# Antibody substitutions against UPF0235 protein D6678_06625

The target is UPF0235 protein D6678_06625 from a Zetaproteobacteria bacterium, or possibly one domain of it. The site spans two helical stretches, Arg53 to Leu59 and Arg86 to Glu98, and a neighbouring strand carrying Val26.

Target sequence: MVALSEGKDGVYVHVHAQPGARRVAVCGVHGDAIKVSIREAAEGGKANAAIIRLFSELLDVPKRDIDLVSGKGSRRKRLFIRGESRMLVPALMRMVDEA

Starting antibody Fv: VH: QVQLVQSGAEVKKPGASVKVSCKASGYTFDGNSVSWVRQAPGQGLEWMGVIKKYFPENYAQKLQGRVTMTTDTSTSTAYMELRSLRSDDTAVYYCARATYYYMDVWGQGTTVTVSS VL: DIQMTQSPSSLSASVGDRVTITCRASEDIRNFLSWYQQKPGKAPKLLIYAAEFLQTGVPSRFSGSGSGTDFTLTISSLQPEDFATYYCQQLRRRSTFGQGTKLEIK

Binder residues are marked HC (heavy chain) or LC (light chain), and unmarked residues belong to the target. Numbering runs sequentially along each chain. All structures and outcomes here are computed predictions, not measurements. Each trial modifies, and is compared with, the current lead, initially the starting design.

## Trial 1

LC Asn31, in CDR-L1, rests against Pro90. How does valine in its place alter target recognition?

Prediction: Recognition improves, and this becomes the current lead. Valine keeps the same contact, and its nonpolar side chain probably suits the proline ring better than an amide does.

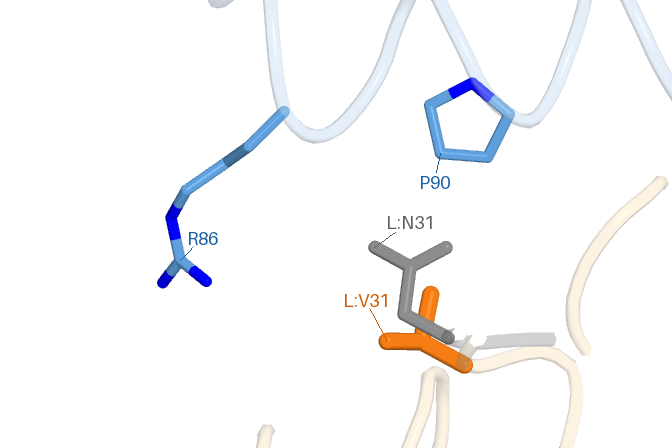
Valine in place of LC Asn31, near Arg86 and Pro90, with the old side chain gray, the new one orange and target residues blue. Throughout, dashed lines are the polar contacts of just the one model drawn; the discussion ignores those that don't recur across predictions.

## Trial 2

HC Tyr54, in CDR-H2, lies against Val24, Leu54 and Glu57, hydrogen-bonds to Glu57 and pairs backbones with Val26. LC Val31 touches Pro90. Do phenylalanine in place of HC Tyr54 and methionine in place of LC Val31 improve, impair or maintain binding?

Prediction: They likely impair it severely. No reliable binding arrangement emerges. Losing the hydroxyl that can bond to Glu57 is a plausible cause, but the pair leaves this unproven.

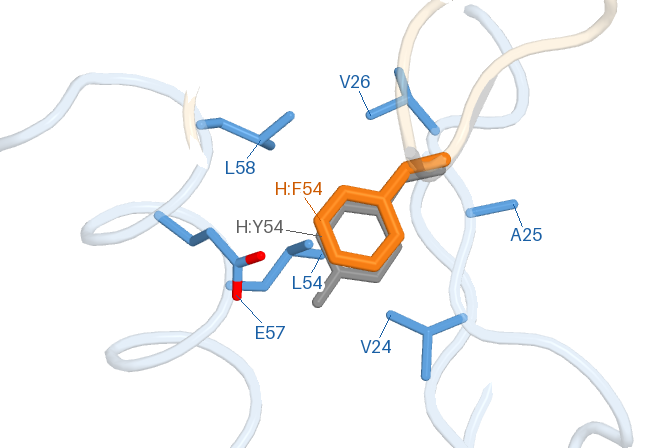
Phenylalanine in place of HC Tyr54, near Val24, Val26, Leu54 and Glu57.

## Trial 3

LC Phe32, in CDR-L1, sits against Pro90 and Arg94. What effect does valine in its place have on binding?

Prediction: Unfavourable; binding suffers. The model cannot place the binder with confidence. Valine may be too small to span both residues.

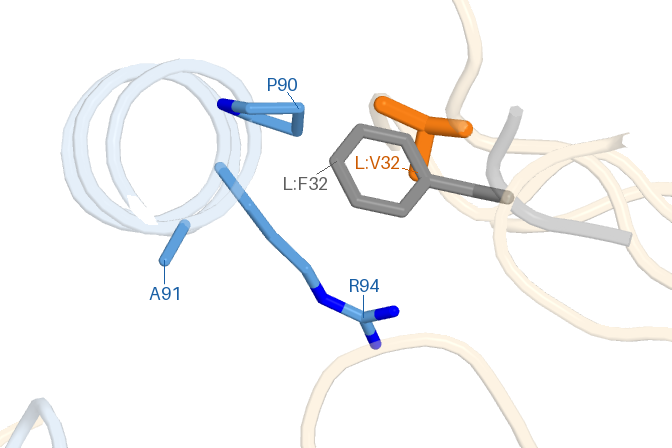
Valine in place of LC Phe32, near Pro90, Ala91 and Arg94.

## Trial 4

LC Leu91, in CDR-L3, hydrogen-bonds to Arg94 through its backbone. Is aspartate in its place expected to increase affinity?

Prediction: No; little change is expected, and the current lead stays. Aspartate forms a salt bridge with Arg94, and LC Phe32 reaches Met93. However, HC Thr99 loses its backbone bond to Arg94, and HC Tyr100 stops packing against Arg94 and Met95. Gains and losses may cancel.

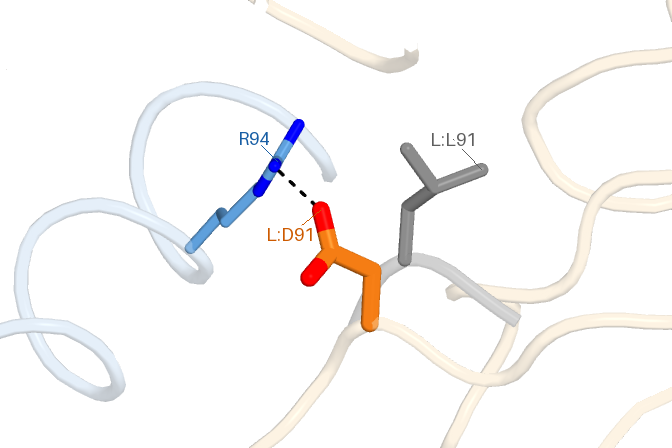
Aspartate in place of LC Leu91, near Arg94.

## Trial 5

HC Phe55, in CDR-H2, nestles among Val26, Leu58, Met95 and Glu98. LC Arg30, in CDR-L1, touches Met93 and forms a salt bridge with Asp97. How do tyrosine in place of HC Phe55 and proline in place of LC Arg30 alter recognition?

Prediction: Recognition worsens. Tyrosine bonds to the Met95 backbone and reaches Ala99 but leaves Leu58, as does HC Tyr100. Proline makes no lasting contact. The lost salt bridge or the disturbed nonpolar packing could be responsible.

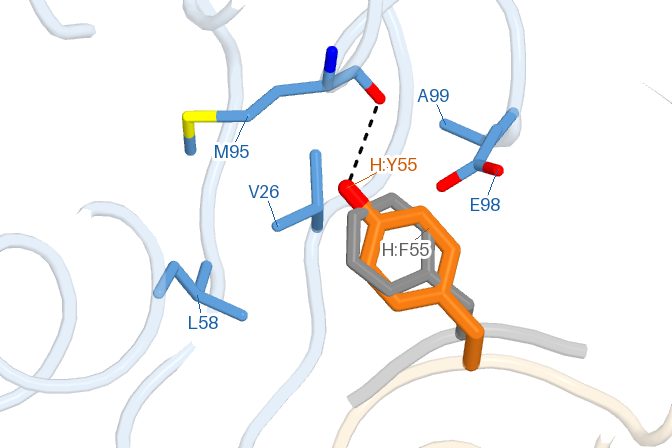
Tyrosine in place of HC Phe55, near Val26, Leu58, Met95 and Ala99.

## Trial 6

HC Tyr100, in CDR-H3, covers Leu58, Leu59, Ala91, Arg94 and Met95, with hydrogen bonds to the Leu58 backbone and Arg94. HC Phe55 shares Leu58 and Met95. Do leucine in place of HC Phe55 and serine in place of HC Tyr100 improve, impair or maintain binding?

Prediction: They likely impair it. The modelled complex is uncertain. Small, polar serine may leave the greasy patch uncovered, though neither substitution is tested alone.

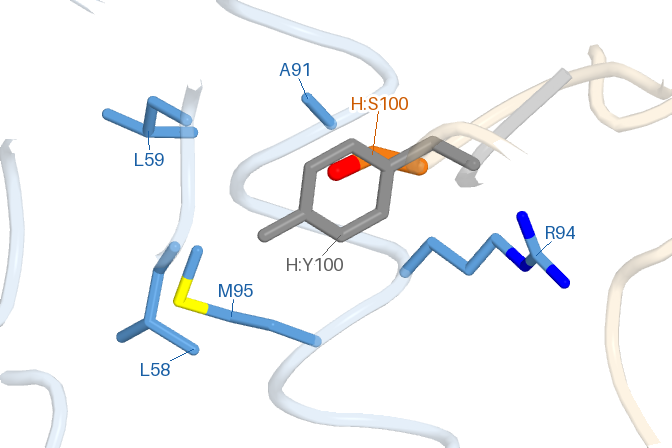
Serine in place of HC Tyr100, near Leu58, Leu59, Ala91, Arg94 and Met95.

## Trial 7

LC Phe32 lies against Pro90 and Arg94. What effect does isoleucine in its place have on binding?

Prediction: Unfavourable; binding suffers. No dependable placement is found. Nonpolar character alone seems insufficient, perhaps because a branched chain cannot mimic a flat ring.

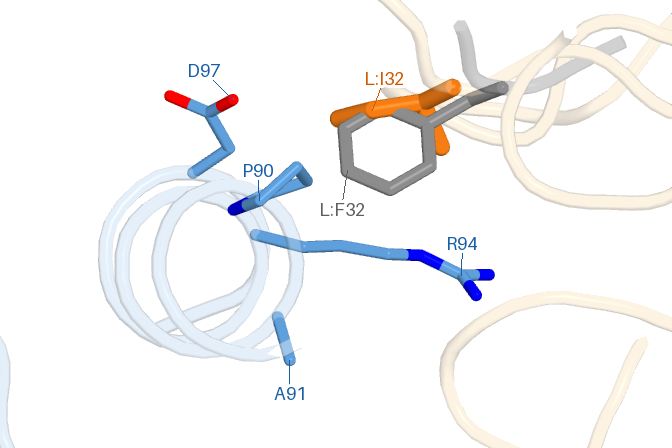
Isoleucine in place of LC Phe32, near Pro90, Ala91 and Arg94.

## Trial 8

LC Phe53, in CDR-L2, leans on Arg86 and Met87. Is leucine in its place expected to increase affinity?

Prediction: No; affinity should stay about the same, and the current lead is kept. Leucine retains Met87 but loses Arg86, suggesting that the ring's contact with this arginine adds little.

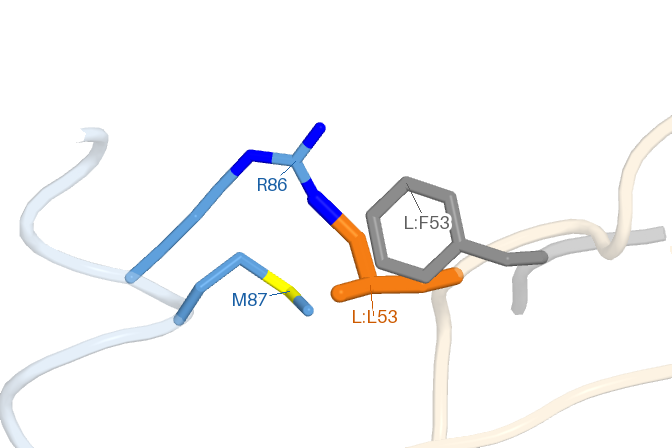
Leucine in place of LC Phe53, near Arg86 and Met87.

## Trial 9

LC Phe32 presents its ring to Pro90 and Arg94. How does tyrosine in its place alter recognition?

Prediction: Recognition worsens. The binder's position becomes uncertain even with the ring preserved. The added hydroxyl may lack room or a partner, but no contacts are available to confirm this.

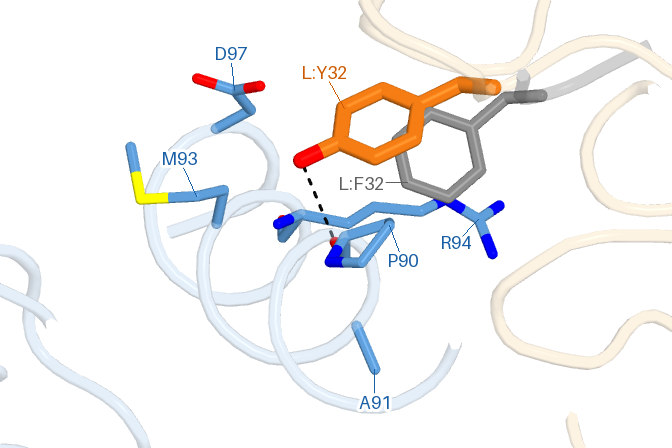
Tyrosine in place of LC Phe32, near Pro90, Met93, Arg94 and Asp97.

## Trial 10

The backbone of LC Leu91 bonds to Arg94. Does asparagine in its place improve, impair or maintain binding?

Prediction: It likely impairs it. Asparagine only grazes Arg94, and HC Tyr100 loses Met95. Unlike aspartate, it offers no charge that might compensate for the missing backbone bond.

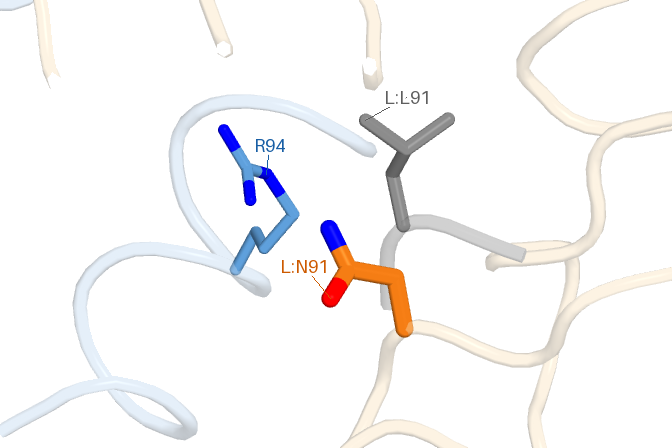
Asparagine in place of LC Leu91, near Arg94.

## Trial 11

HC Tyr100 spans Leu58, Leu59, Ala91, Arg94 and Met95. What effect does aspartate in its place have on binding?

Prediction: Unfavourable; binding suffers. Aspartate keeps the backbone bond to Arg94 and adds a salt bridge to it, but abandons the nonpolar residues and sits near the similarly charged Glu98. Those costs probably outweigh the new bridge.

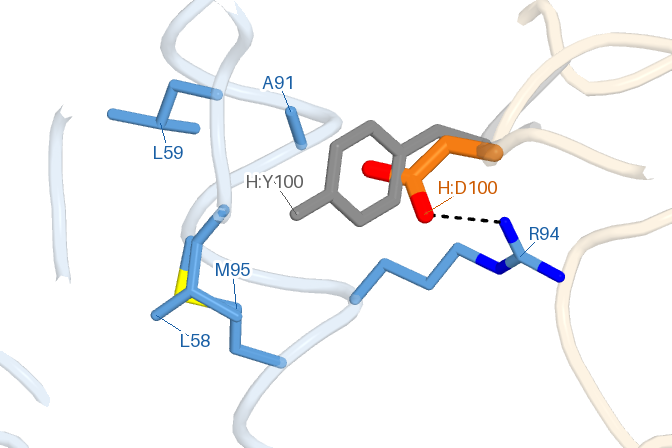
Aspartate in place of HC Tyr100, near Leu58, Leu59, Ala91, Arg94 and Met95.

## Trial 12

HC Thr99, in CDR-H3, bonds to Arg94 through its backbone, while LC Phe32 touches Arg94 and Pro90. Are serine in place of HC Thr99 and glutamine in place of LC Phe32 expected to increase affinity?

Prediction: No; a decrease is expected. The model settles on no convincing complex. Earlier substitutions of LC Phe32 make glutamine the likelier cause, although serine's share is unknown.

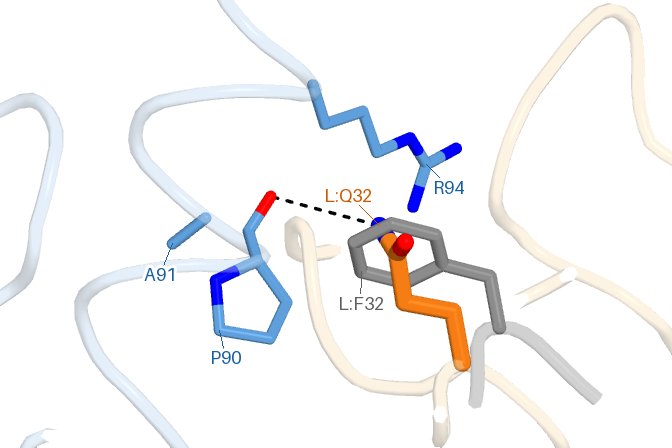
Glutamine in place of LC Phe32, near Pro90, Ala91 and Arg94.

## Trial 13

HC Asn58, in CDR-H2, has no consistent target contact. HC Tyr100 reaches from Leu58 and Leu59 to Ala91, Arg94 and Met95. How do lysine in place of HC Asn58 and methionine in place of HC Tyr100 alter recognition?

Prediction: Recognition improves, and both enter the current lead. Lysine rests against Glu98, whose charge it complements. Methionine makes fewer contacts than tyrosine but holds Arg94 and Met95, and its flexible nonpolar chain may fit comfortably there. The credit cannot be divided.

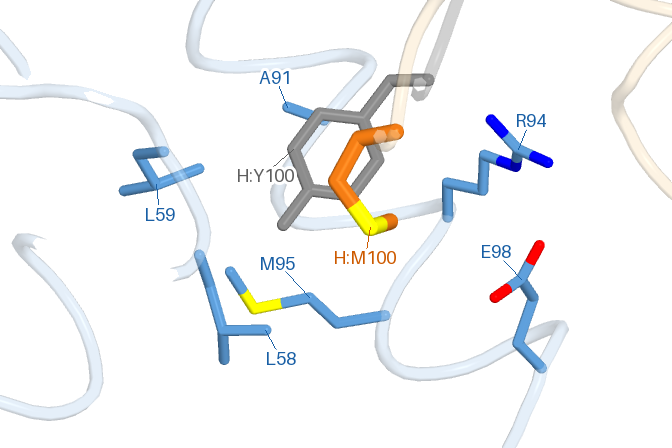
Methionine in place of HC Tyr100, near Leu58, Ala91, Arg94 and Met95.

## Trial 14

HC Tyr101, in CDR-H3, lies on Met87 and Ala91, and LC Leu91 bonds to Arg94. Do isoleucine in place of HC Tyr101 and lysine in place of LC Leu91 improve, impair or maintain binding?

Prediction: They likely impair it. Isoleucine merely brushes the helix. Lysine keeps the backbone bond but brings positive charge close to Arg94. Weaker packing, repulsion or both could explain the decline.

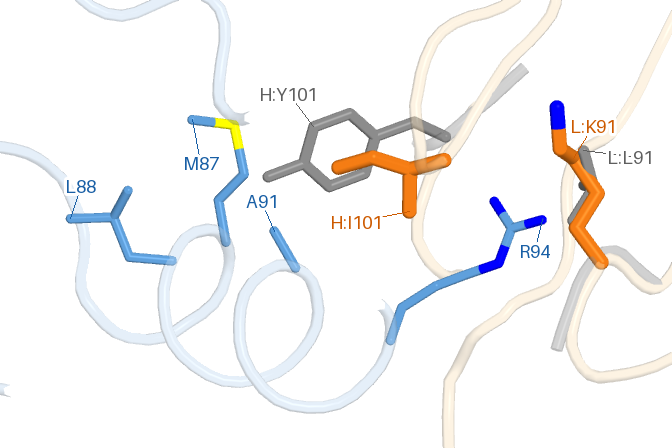
Isoleucine in place of HC Tyr101 and lysine in place of LC Leu91, near Met87, Ala91 and Arg94.

## Trial 15

HC Phe55 contacts Val26, Leu58, Met95 and Glu98, and LC Val31 contacts Pro90. What effect do leucine in place of HC Phe55 and methionine in place of LC Val31 have on binding?

Prediction: Favourable; binding improves, and both join the current lead. Leucine touches Val26, Glu98 and Ala99. The longer methionine reaches Met87 as well as Pro90, plausibly extending the nonpolar contact, while HC Thr99 loses its bond to Arg94.

Neither substitution is isolated. Their tolerance here points toward their partners as the trouble in trials 2 and 6, although the current lead has changed since then.

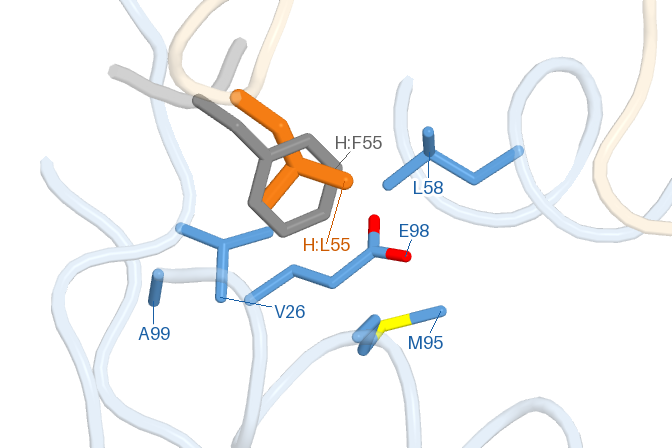
Leucine in place of HC Phe55, near Val26, Leu58, Met95, Glu98 and Ala99.

## Trial 16

LC Phe53 rests on Arg86 and Met87. Is asparagine in its place expected to increase affinity?

Prediction: Yes, an increase is expected, and this becomes the current lead. Asparagine hydrogen-bonds to Arg86, as does the backbone of LC Ala50. HC Leu55 also gains Met95, and HC Lys58 touches Glu98. A small polar group probably serves this arginine better than phenylalanine or leucine does.

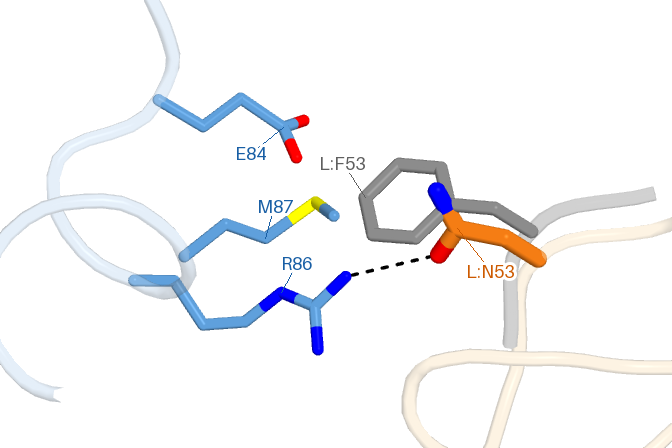
Asparagine in place of LC Phe53, near Glu84, Arg86 and Met87.

## Trial 17

LC Leu91 meets Arg94 through a backbone hydrogen bond. How does tyrosine in its place alter recognition?

Prediction: Recognition worsens sharply. The bond survives, but the binder shifts. HC Lys52 moves toward Leu58 and loses its salt bridge with Glu98, while HC Asp30 loses its bridge with Arg53. The bulky ring may force this rearrangement.

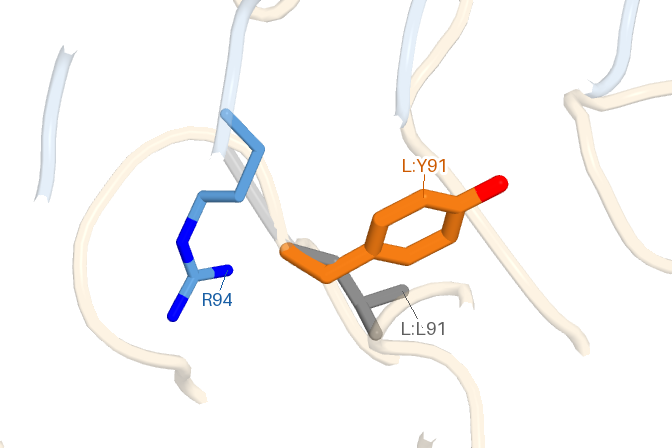
Tyrosine in place of LC Leu91, near Arg94, with the old binder superimposed.

## Trial 18

HC Tyr54 lies against Val24, Leu54, Glu57 and Leu58, with hydrogen bonds to Val26 and Glu57. LC Arg92, in CDR-L3, only skims Arg94 and Glu98. Do isoleucine in place of HC Tyr54 and histidine in place of LC Arg92 improve, impair or maintain binding?

Prediction: They likely impair it. Histidine settles against Arg94. Isoleucine bonds to Glu57 through its backbone but loses Val26 and Leu58, and the salt bridges to Arg53 and Glu98 disappear. Tyrosine may hold CDR-H2 in position, though histidine could also contribute.

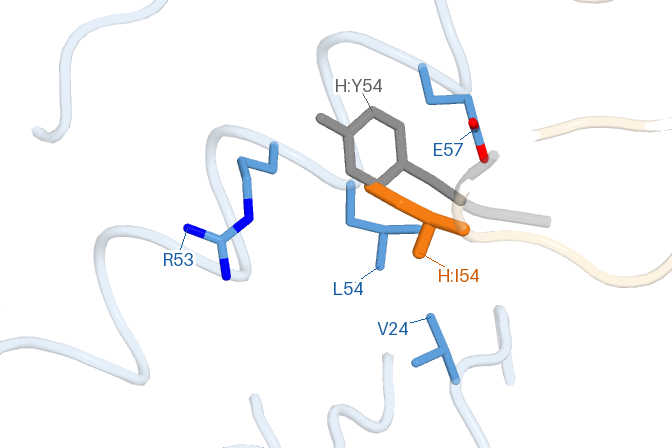
Isoleucine in place of HC Tyr54, near Val24, Arg53, Leu54 and Glu57, with the old binder superimposed.

## The final design

The best design is the one from trial 16, carrying HC Leu55, HC Lys58, HC Met100, LC Met31 and LC Asn53. It is predicted to bind far better than the starting design, with a confidently modelled interface.

Final sequence: VH: QVQLVQSGAEVKKPGASVKVSCKASGYTFDGNSVSWVRQAPGQGLEWMGVIKKYLPEKYAQKLQGRVTMTTDTSTSTAYMELRSLRSDDTAVYYCARATMYYMDVWGQGTTVTVSS VL: DIQMTQSPSSLSASVGDRVTITCRASEDIRMFLSWYQQKPGKAPKLLIYAAENLQTGVPSRFSGSGSGTDFTLTISSLQPEDFATYYCQQLRRRSTFGQGTKLEIK

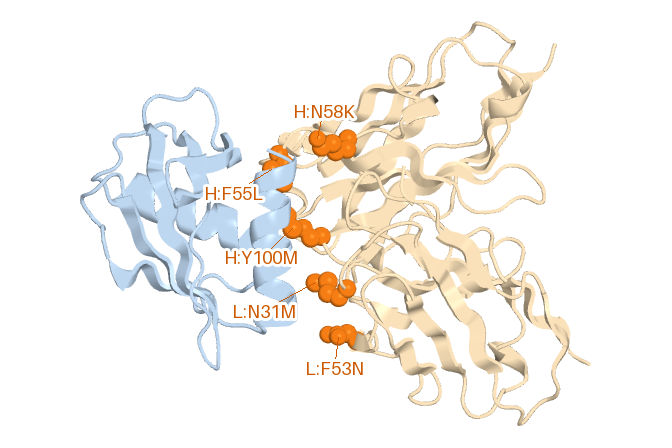
The final complex, with the target pale blue, the binder pale orange and side chains that differ from the start as orange spheres.

## What this target wants

The predictions favour nonpolar cover along the helix from Met87 to Met95, supplied by LC Met31, LC Phe32, HC Met100 and HC Tyr101. LC Phe32 appears especially exacting, as no tested alternative matches it. Toward the strand, they favour keeping HC Tyr54 for its packing and its bonds to Val26 and Glu57, with HC Leu55 against Val26 and Met95.

Around this core, the models favour polar partners: LC Asn53 and LC Glu52 for Arg86, HC Asp30 for Arg53, HC Lys53 for Glu57, and HC Lys52 for Glu98. Arg94 is held by the backbones of HC Met100 and LC Leu91, and neither salt bridge introduced to it brings a predicted gain.

The predictions argue against small polar residues at HC position 100, and against tyrosine, asparagine and possibly lysine at LC position 91. Advice drawn from paired substitutions remains the least certain.